Client: My target is the sorbitol-specific IIB N-terminal component of a PTS system: MAFNKVKIVKGSGGWGGPLIIEPTEKKNKVVYVTGGAKPETAVKIAELTGCELIDGFSQGVKDDEIACVIINCGGTLRCGIYPQKKIPTINIMKTGKSGPLAMFIKEDIYVSGVKPTNVEQL

My starting binder is a nanobody: QLQLVESGGGLVQAGGSMRLSCAASGFTEDNLAGWHRQAPGKQRELVAKILLGETYYDDSVKGRFTISRDNTKNTVYLQMNSLKVEDTAVYYCAANDHEEDEIKLYWGQGTQVTVSS

The two are predicted to dock like this:
């Protein structure tokens, strides 16, 4: 199975990144944990990488299978959960380094304000 | 740790209404929460979810069902109107939370909704 790398840059008013997402046979899932409709950003990343797209509200996913997680977080604890686990984190909101877990939110693991146009196949 | 306690459910005539409730300790507006259902012989399917005021509905219930939450009571509601026989299912409250090595869903025990013609 062939995967592609993607580069993800912050959107307008966003923070962090750029992130390089390089899936493997083991880390081959793009997971979103968001309200609302399936995020276009998550679809774009899964399409370009070749990863399986998973709604984290439909099934559980082991951390070691996750290529990246898409969130919508406005500055709460949720912003830092996946950065704390060293899982590449893409926030579709513009929120920067904030919240109770801000100490784990770093430019090499977290990027925000991301729209589909901010995702580029390498 | 999230704990989910469901109430509501029962028998209702087609065209009727019913409200399900799910109380969860430790809910905040940041917890992704919602409802799934499982009809006899079918796979469990997402009905509705809510996060930070943002809502999603399956097409089969859109316009008839409304999900809401009351952060002061740590409760998520599913208002079901214009019920149809095909809405008959076990309805499960669910909430997403993080675990040490996985993204995990927590589930309620389920409550039966039966819509009679």
């Amino acid at each position: 199975m062939a995967f592609n790398k993607v580069k993800i840059v912050k959107g307008s008013g966003g923070w962090g990144g750029p992130l390089i997402i390089e899936p493997t046979e083991k880390k081959n899932k793009v997971v979103y944990v968001t309200g609302g409709a399936k995020p276009e950003t998550a679809v774009k990343i899964a399409e370009l990488t070749g990863c399986e797209l998973i709604d984290g509200f439909s099934q559980g996913v082991k951390d070691d299978e996750i290529a990246c997680v898409i969130i919508n977080c406005g500055g709460t604890l949720r912003c830092g959960i996946y950065p704390q686990k060293k899982i590449p984190t893409i926030n579709i909101m513009k929120t920067g380094k904030s919240g109770p877990l801000a100490m784990f939110i770093k430019e090499d693991i977290y990027v925000s304000g991301v729209k589909p146009t901010n995702v580029e196949q390498l | 740790q999230l704990q989910l306690v469901e109430s509501g459910g029962g028998l209702v005539q087609a065209g009727g209404s019913m409200r399900l409730s799910c109380a969860a300790s430790g809910f905040t507006e940041d917890n992704l929460a919602g409802w799934h259902r499982q009809a006899p012989g079918k796979q469990r399917e997402l009905v509705a979810k809510i996060l930070l005021g943002e809502t999603y509905y399956d097409d089969s219930v859109k316009g008839r069902f409304t999900i809401s939450r009351d952060n002061t009571k740590n409760t998520v509601y599913l208002q079901m109107n214009s019920l149809k026989v095909e809405d008959t299912a076990v309805y499960y409250c669910a909430a997403n939370d993080h675990e040490e090595d996985e993204i995990k869903l927590y589930w309620g025990q389920g409550t039966q909704v039966t819509v009679s013609s």

Where do they meet?

Consultant: The site centres on the target's Phe57 and its loop from Val33 to Ala37, with Asp55 and the helical Arg78 offering charged partners. The binder's CDR2 lies along that loop, residues from its framework and CDRs surround Phe57, and CDR3 pairs with the backbone of target Val61 and Asp63. Numbering is sequential along each chain, not by an antibody scheme. All structures and binding effects here are computed predictions, not measurements.

Client: Is predicted binding better after D101G, or not?

Consultant: Not better; about the same. Binder Asp101, in CDR3, hydrogen-bonds to target Asp63 backbone to backbone, which glycine does too. Nearby, binder His98 gains contacts with target Asp63, Tyr82 and Lys85, while binder Glu99 loses its backbone bond to that lysine. The starting design remains the reference, the best so far, on which each variant is built.

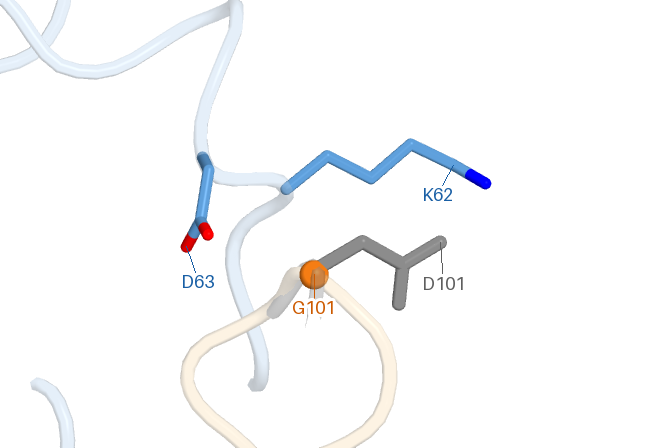
D101G beside target Lys62 and Asp63, with the old side chain gray, the new one orange and target residues blue. Throughout, dashed lines are the polar contacts of just the one model drawn; the discussion ignores those that don't recur across predictions.

Client: How does L51I look for binding?

Consultant: Unremarkable, with predicted binding essentially unchanged. In CDR2, Leu51 rests against target Thr34 and Arg78. Isoleucine keeps Arg78 and trades Thr34 for Gly35. Binder Glu54 gains a hydrogen bond to the target's Gly36 backbone, and binder Leu105 loses touch with target Gln59. It seems an even exchange, and the swap isn't kept.

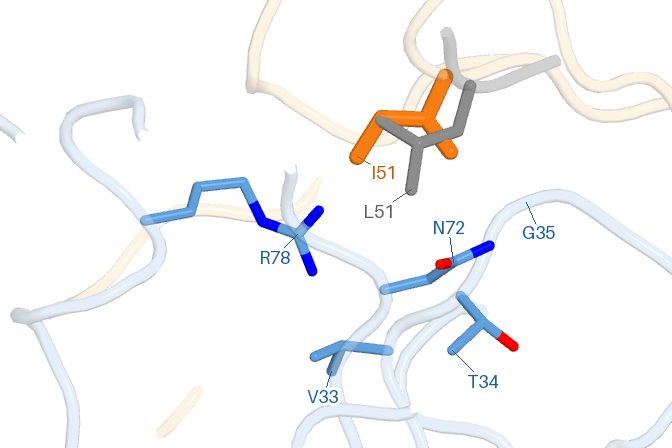
L51I with target Thr34, Gly35 and Arg78.

Client: True or false: with A33V, the binder no longer binds as well as the reference.

Consultant: False; it's predicted to bind about as well. Ala33, in CDR1, only grazes target Phe57, and the larger valine does no more. Binder His98 again picks up target Asp63, Tyr82 and Lys85, without evident benefit. Alanine stays.

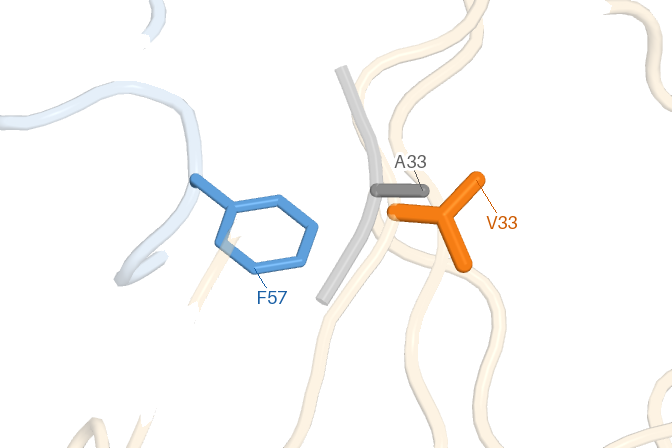
A33V next to target Phe57.

Client: Is binding better after A95E, or not?

Consultant: Not better; the prediction hardly moves. Alanine and glutamate at this CDR3 position both merely brush target Phe57, so the new charge finds no partner. Binder Leu105 slips away from target Ser58 at no apparent cost. The reference stands.

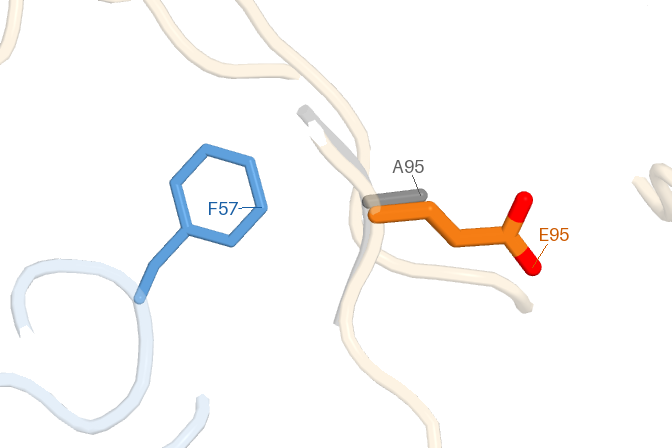
A95E next to target Phe57.

Client: How does L105Y look?

Consultant: Poor; predicted binding deteriorates. Leu105, in CDR3, lies against target Phe57, Ser58 and Gln59. With tyrosine, the binder has no reliable placement, so I can't describe new contacts. The rigid ring may be too large for the space leucine fills.

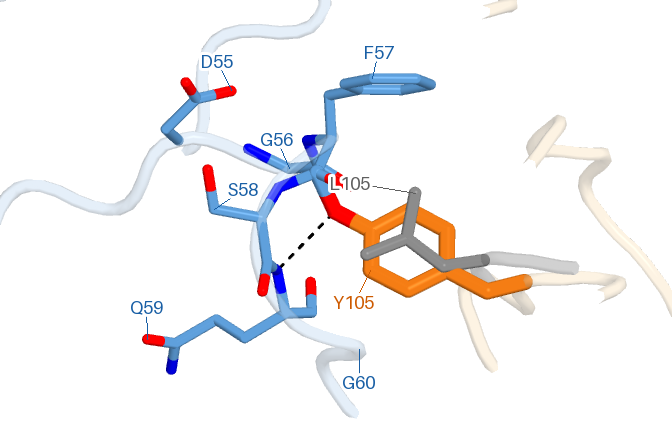
L105Y with target Phe57, Ser58, Gln59 and their neighbours.

Client: True or false: with L105Q, binding falls short of the reference.

Consultant: True, it's expected to bind less well, and its position on the target is uncertain. Glutamine is closer to leucine in size, so bulk alone can't explain both results. Its polar amide probably replaces leucine's hydrophobic contact with target Phe57 poorly.

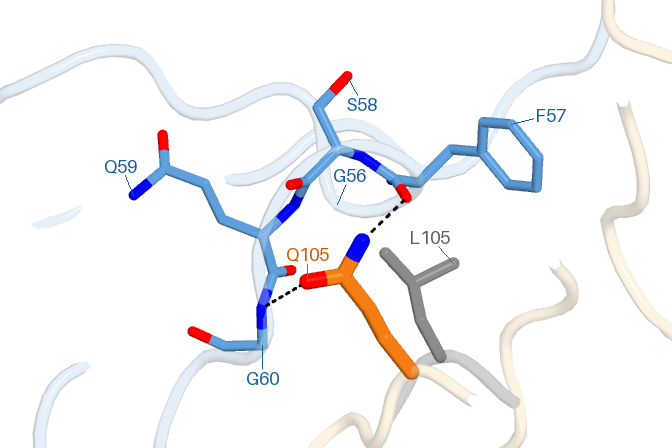
L105Q along the target loop from Gly56 to Gln59.

Client: Is binding better after L105K, or not?

Consultant: Not. It's predicted to be far worse, again without a dependable pose. Lysine would put a charge where leucine meets target Phe57, and taking water away from a charge is costly. Together, these swaps suggest a need for a moderately sized, nonpolar side chain. The binder keeps Leu105.

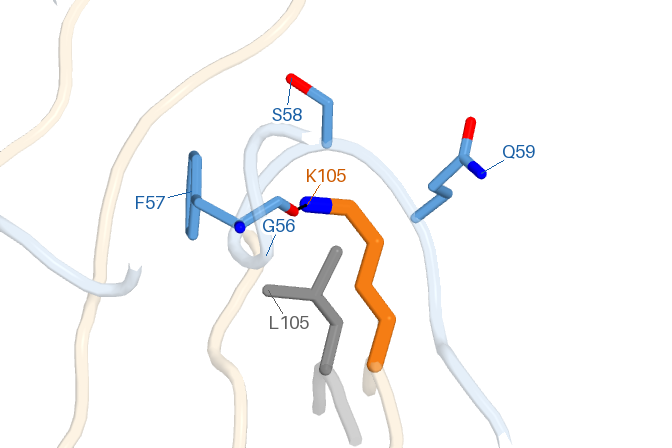
L105K with target Gly56, Phe57, Ser58 and Gln59.

Client: How does Y56F look for binding?

Consultant: Unremarkable, with little computed change. Tyr56, in CDR2, lies over target Gly36 and Ala37. Phenylalanine preserves that packing and adds a main-chain hydrogen bond with target Gly35. The hydroxyl appears dispensable, but removing it brings no advantage, so tyrosine stays.

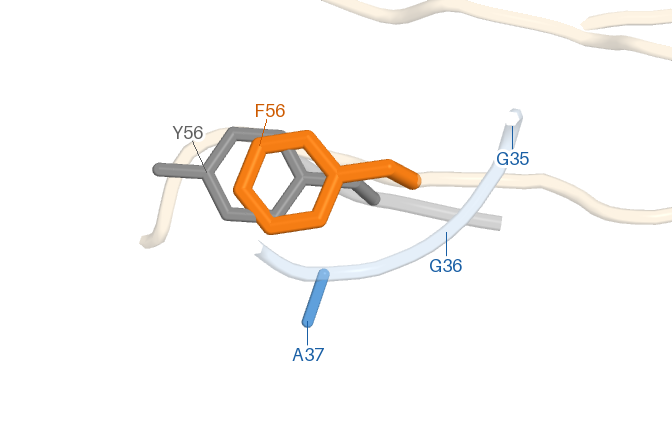
Y56F with target Gly35, Gly36 and Ala37.

Client: True or false: with L52D, the binder no longer matches the reference.

Consultant: False; it's predicted to bind better now. Leu52, in CDR2, has no consistent contact with the target, whereas aspartate forms a salt bridge with target Arg78. Binder Glu54 also gains a hydrogen bond to the target's Gly36 backbone. That bond appears with L51I too, without benefit, so the charge pairing is the likelier cause. This variant becomes the reference.

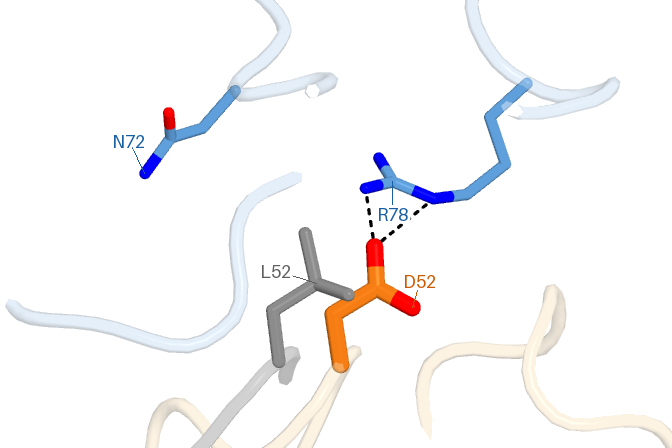
L52D with target Asn72 and Arg78.

Client: With binder Asp52 in place, is binding better after D101G, or not?

Consultant: Not better; modelled binding stays level. The backbone bond to target Asp63 survives, and binder His98 gains some packing against that residue. In both backgrounds, binder position 101 seems to work through its main chain. The swap isn't carried forward.

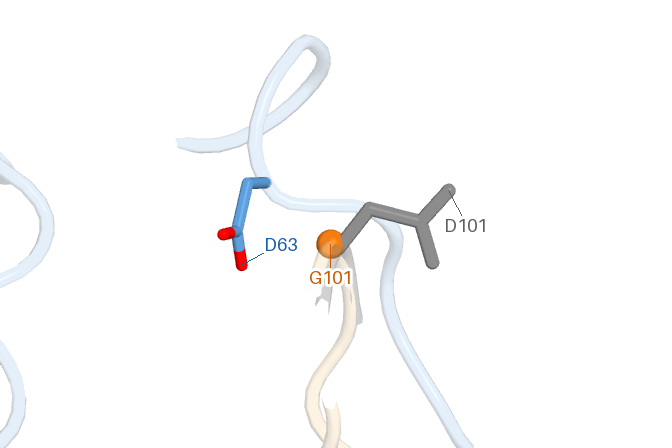
D101G beside target Asp63.

Client: How does L32Y look?

Consultant: Very poor; predicted binding deteriorates sharply. In the current reference, CDR1's Leu32 nestles against target Thr34 and Phe57. The tyrosine variant can't be placed with confidence, plausibly because its long ring crowds the centre of the interface. The reference is unchanged.

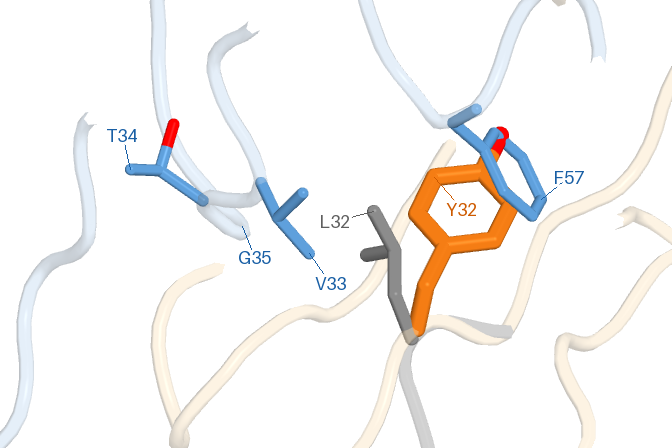
L32Y laid onto the reference's pose, with target Val33, Thr34, Gly35 and Phe57.

Client: True or false: with T55S, the binder binds less well than the reference.

Consultant: False; expected binding is about equal. Thr55, in CDR2, only skims target Gly35 and Gly36, as does serine. The missing methyl group apparently contributes little, and threonine stays.

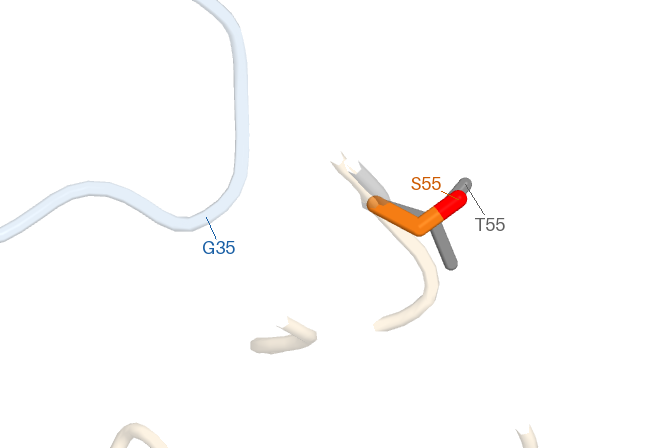
T55S near target Gly35.

Client: Is binding better after K49W, or not?

Consultant: Not. The prediction is far worse. Lys49, in CDR2, forms a salt bridge with target Asp55, hydrogen-bonds to the target's Thr34 backbone and leans on its Gly35 and Phe57. Tryptophan leaves no trustworthy pose. It removes the charge and adds bulk, and either could be responsible. Lysine stays.

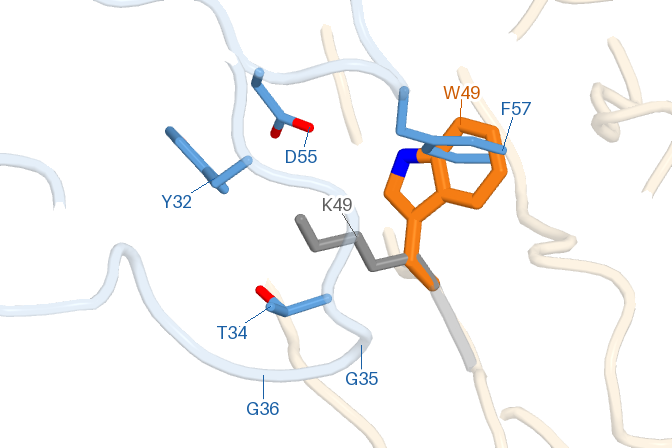
K49W laid onto the reference's pose, with target Thr34, Gly35, Asp55 and Phe57.

Client: How does L32S look for binding?

Consultant: Unremarkable, with predicted binding much the same. Serine keeps leucine's contact with target Phe57 but loses Thr34. This CDR1 position seems to tolerate a small polar residue far more readily than tyrosine's ring. The reference holds.

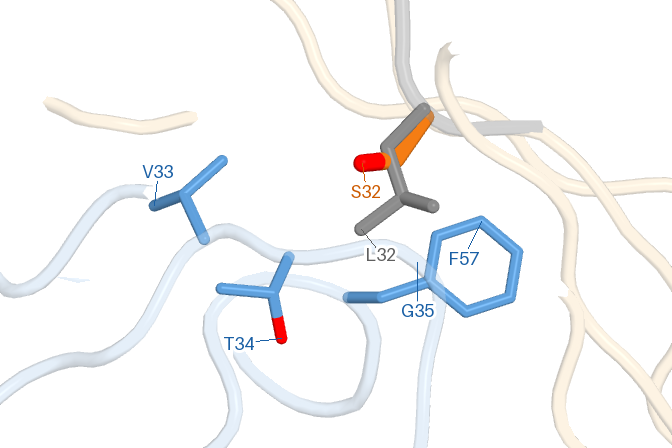
L32S with target Val33, Thr34, Gly35 and Phe57.

Client: True or false: with E102Y, binding falls short of the reference.

Consultant: True, it's predicted to bind far less well. Glu102, in CDR3, rests against target Lys62. Tyrosine keeps that contact and even adds a backbone hydrogen bond to target Asp63, but binder Asp101 now sits close to that same aspartate. Repulsion between those acids may contribute, as may losing a negative charge beside the lysine, though the contacts don't fully explain so large a drop. Glutamate stays.

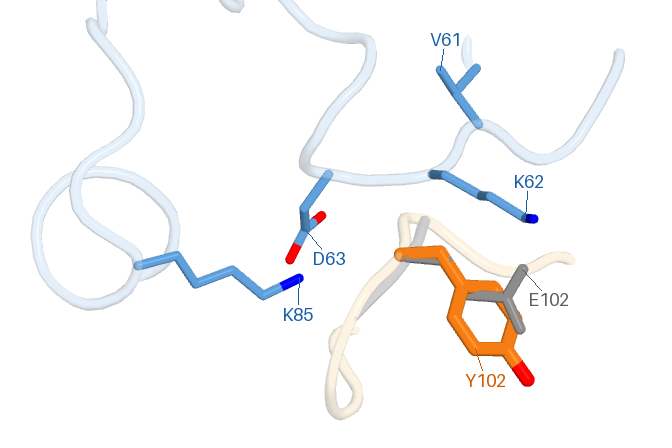
E102Y with target Val61, Lys62, Asp63 and Lys85.

Client: Is binding better after G34Y, or not?

Consultant: Not. Computed binding is far worse. The binder's Gly34, in CDR1, makes only glancing contact with target Phe57, and with tyrosine no convincing arrangement emerges. Glycine may matter by leaving room for the target's ring or the binder's own side chains. It stays: a light contact needn't mean spare space.

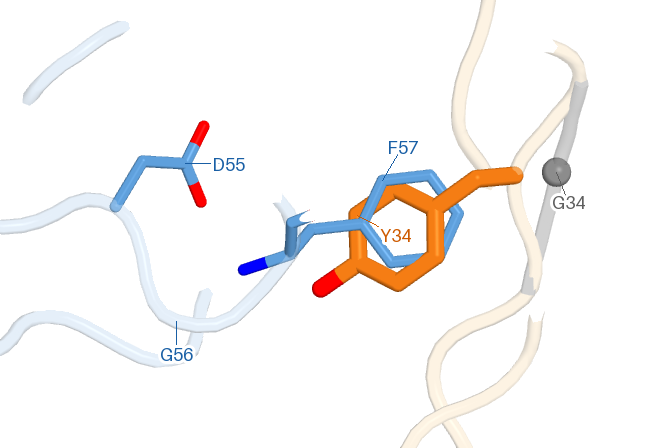
G34Y laid onto the reference's pose, with target Asp55, Gly56 and Phe57.

Client: How does Y56V look?

Consultant: Poor; predicted binding weakens. In the reference, binder Tyr56 covers target Gly36 and Ala37 and shares a backbone hydrogen bond with Gly35. Valine scarcely reaches those glycines. Binder Glu54 also loses its packing against target Gly36, although binder Leu51 gains contact with target Gly35. Since phenylalanine is tolerated in the starting design, a flat ring is probably what suits this exposed stretch of backbone. Tyrosine stays.

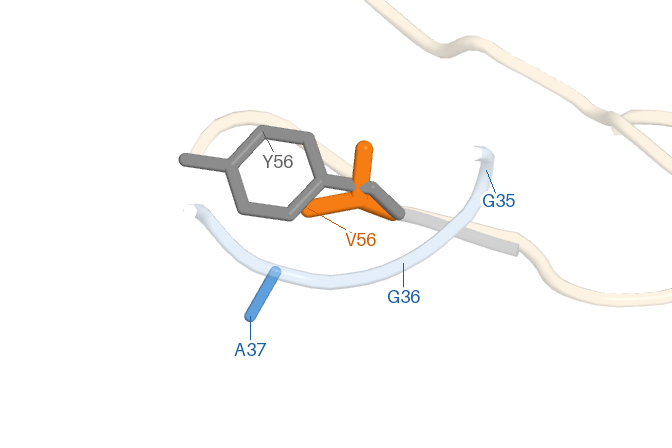
Y56V with target Gly35, Gly36 and Ala37.

Client: True or false: with L32I, the binder no longer binds as well as the reference.

Consultant: False; it's predicted to bind far better. Isoleucine keeps leucine's contacts with target Thr34 and Phe57 and also reaches Val33. It has the same volume but branches nearer the backbone, which may give CDR1 a snug fit where tyrosine crowds and leucine does no better than serine. Leucine also touches target Val33 in the starting design, so that contact alone may not explain the gain. This variant becomes the reference.

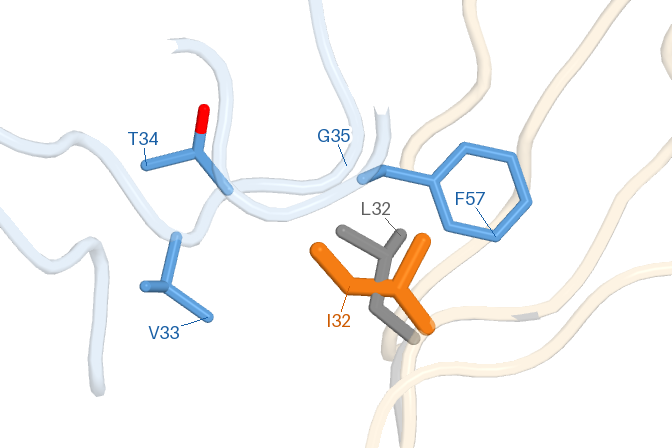
L32I with target Val33, Thr34, Gly35 and Phe57.

Client: Which design ranks highest overall?

Consultant: The one carrying L32I and L52D, predicted to bind far better than the start, with a confidently modelled interface: QLQLVESGGGLVQAGGSMRLSCAASGFTEDNIAGWHRQAPGKQRELVAKILDGETYYDDSVKGRFTISRDNTKNTVYLQMNSLKVEDTAVYYCAANDHEEDEIKLYWGQGTQVTVSS

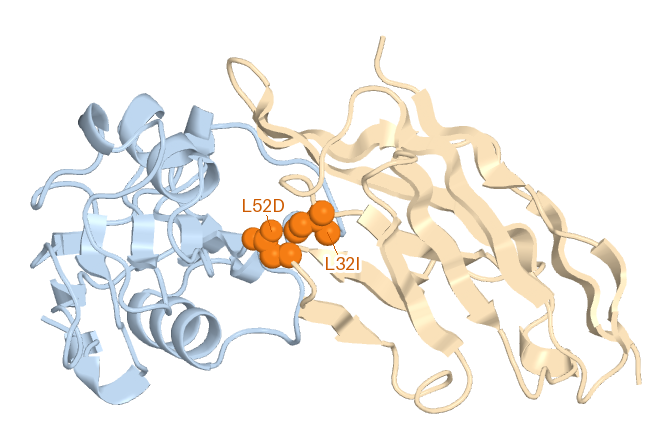
The whole final complex, target pale blue and binder pale orange, with the side chains changed by L32I and L52D as orange spheres.

Client: So what does this target want from a binder?

Consultant: The predictions favor a close, largely nonpolar fit around target Phe57, supplied by binder Ile32 and Leu105 alongside His36, Leu46 and Ala94, with Gly34 left small. They also favor complementary charges: binder Lys49 against target Asp55, and binder Asp52 against target Arg78. Binder position 56 does best with an aromatic ring over target Gly36 and Ala37. In CDR3, the favored design pairs backbones with target Val61 and Asp63 through binder Ile103 and Asp101, and keeps its Glu102 beside target Lys62.

On the binder, the predictions argue against tyrosine at 32, 34 or 102, tryptophan at 49, valine at 56, and tyrosine, glutamine or lysine at 105. The swaps at 33, 51, 55, 95 and 101 make little difference. Around this site, they favor matching shape and charge over adding bulk.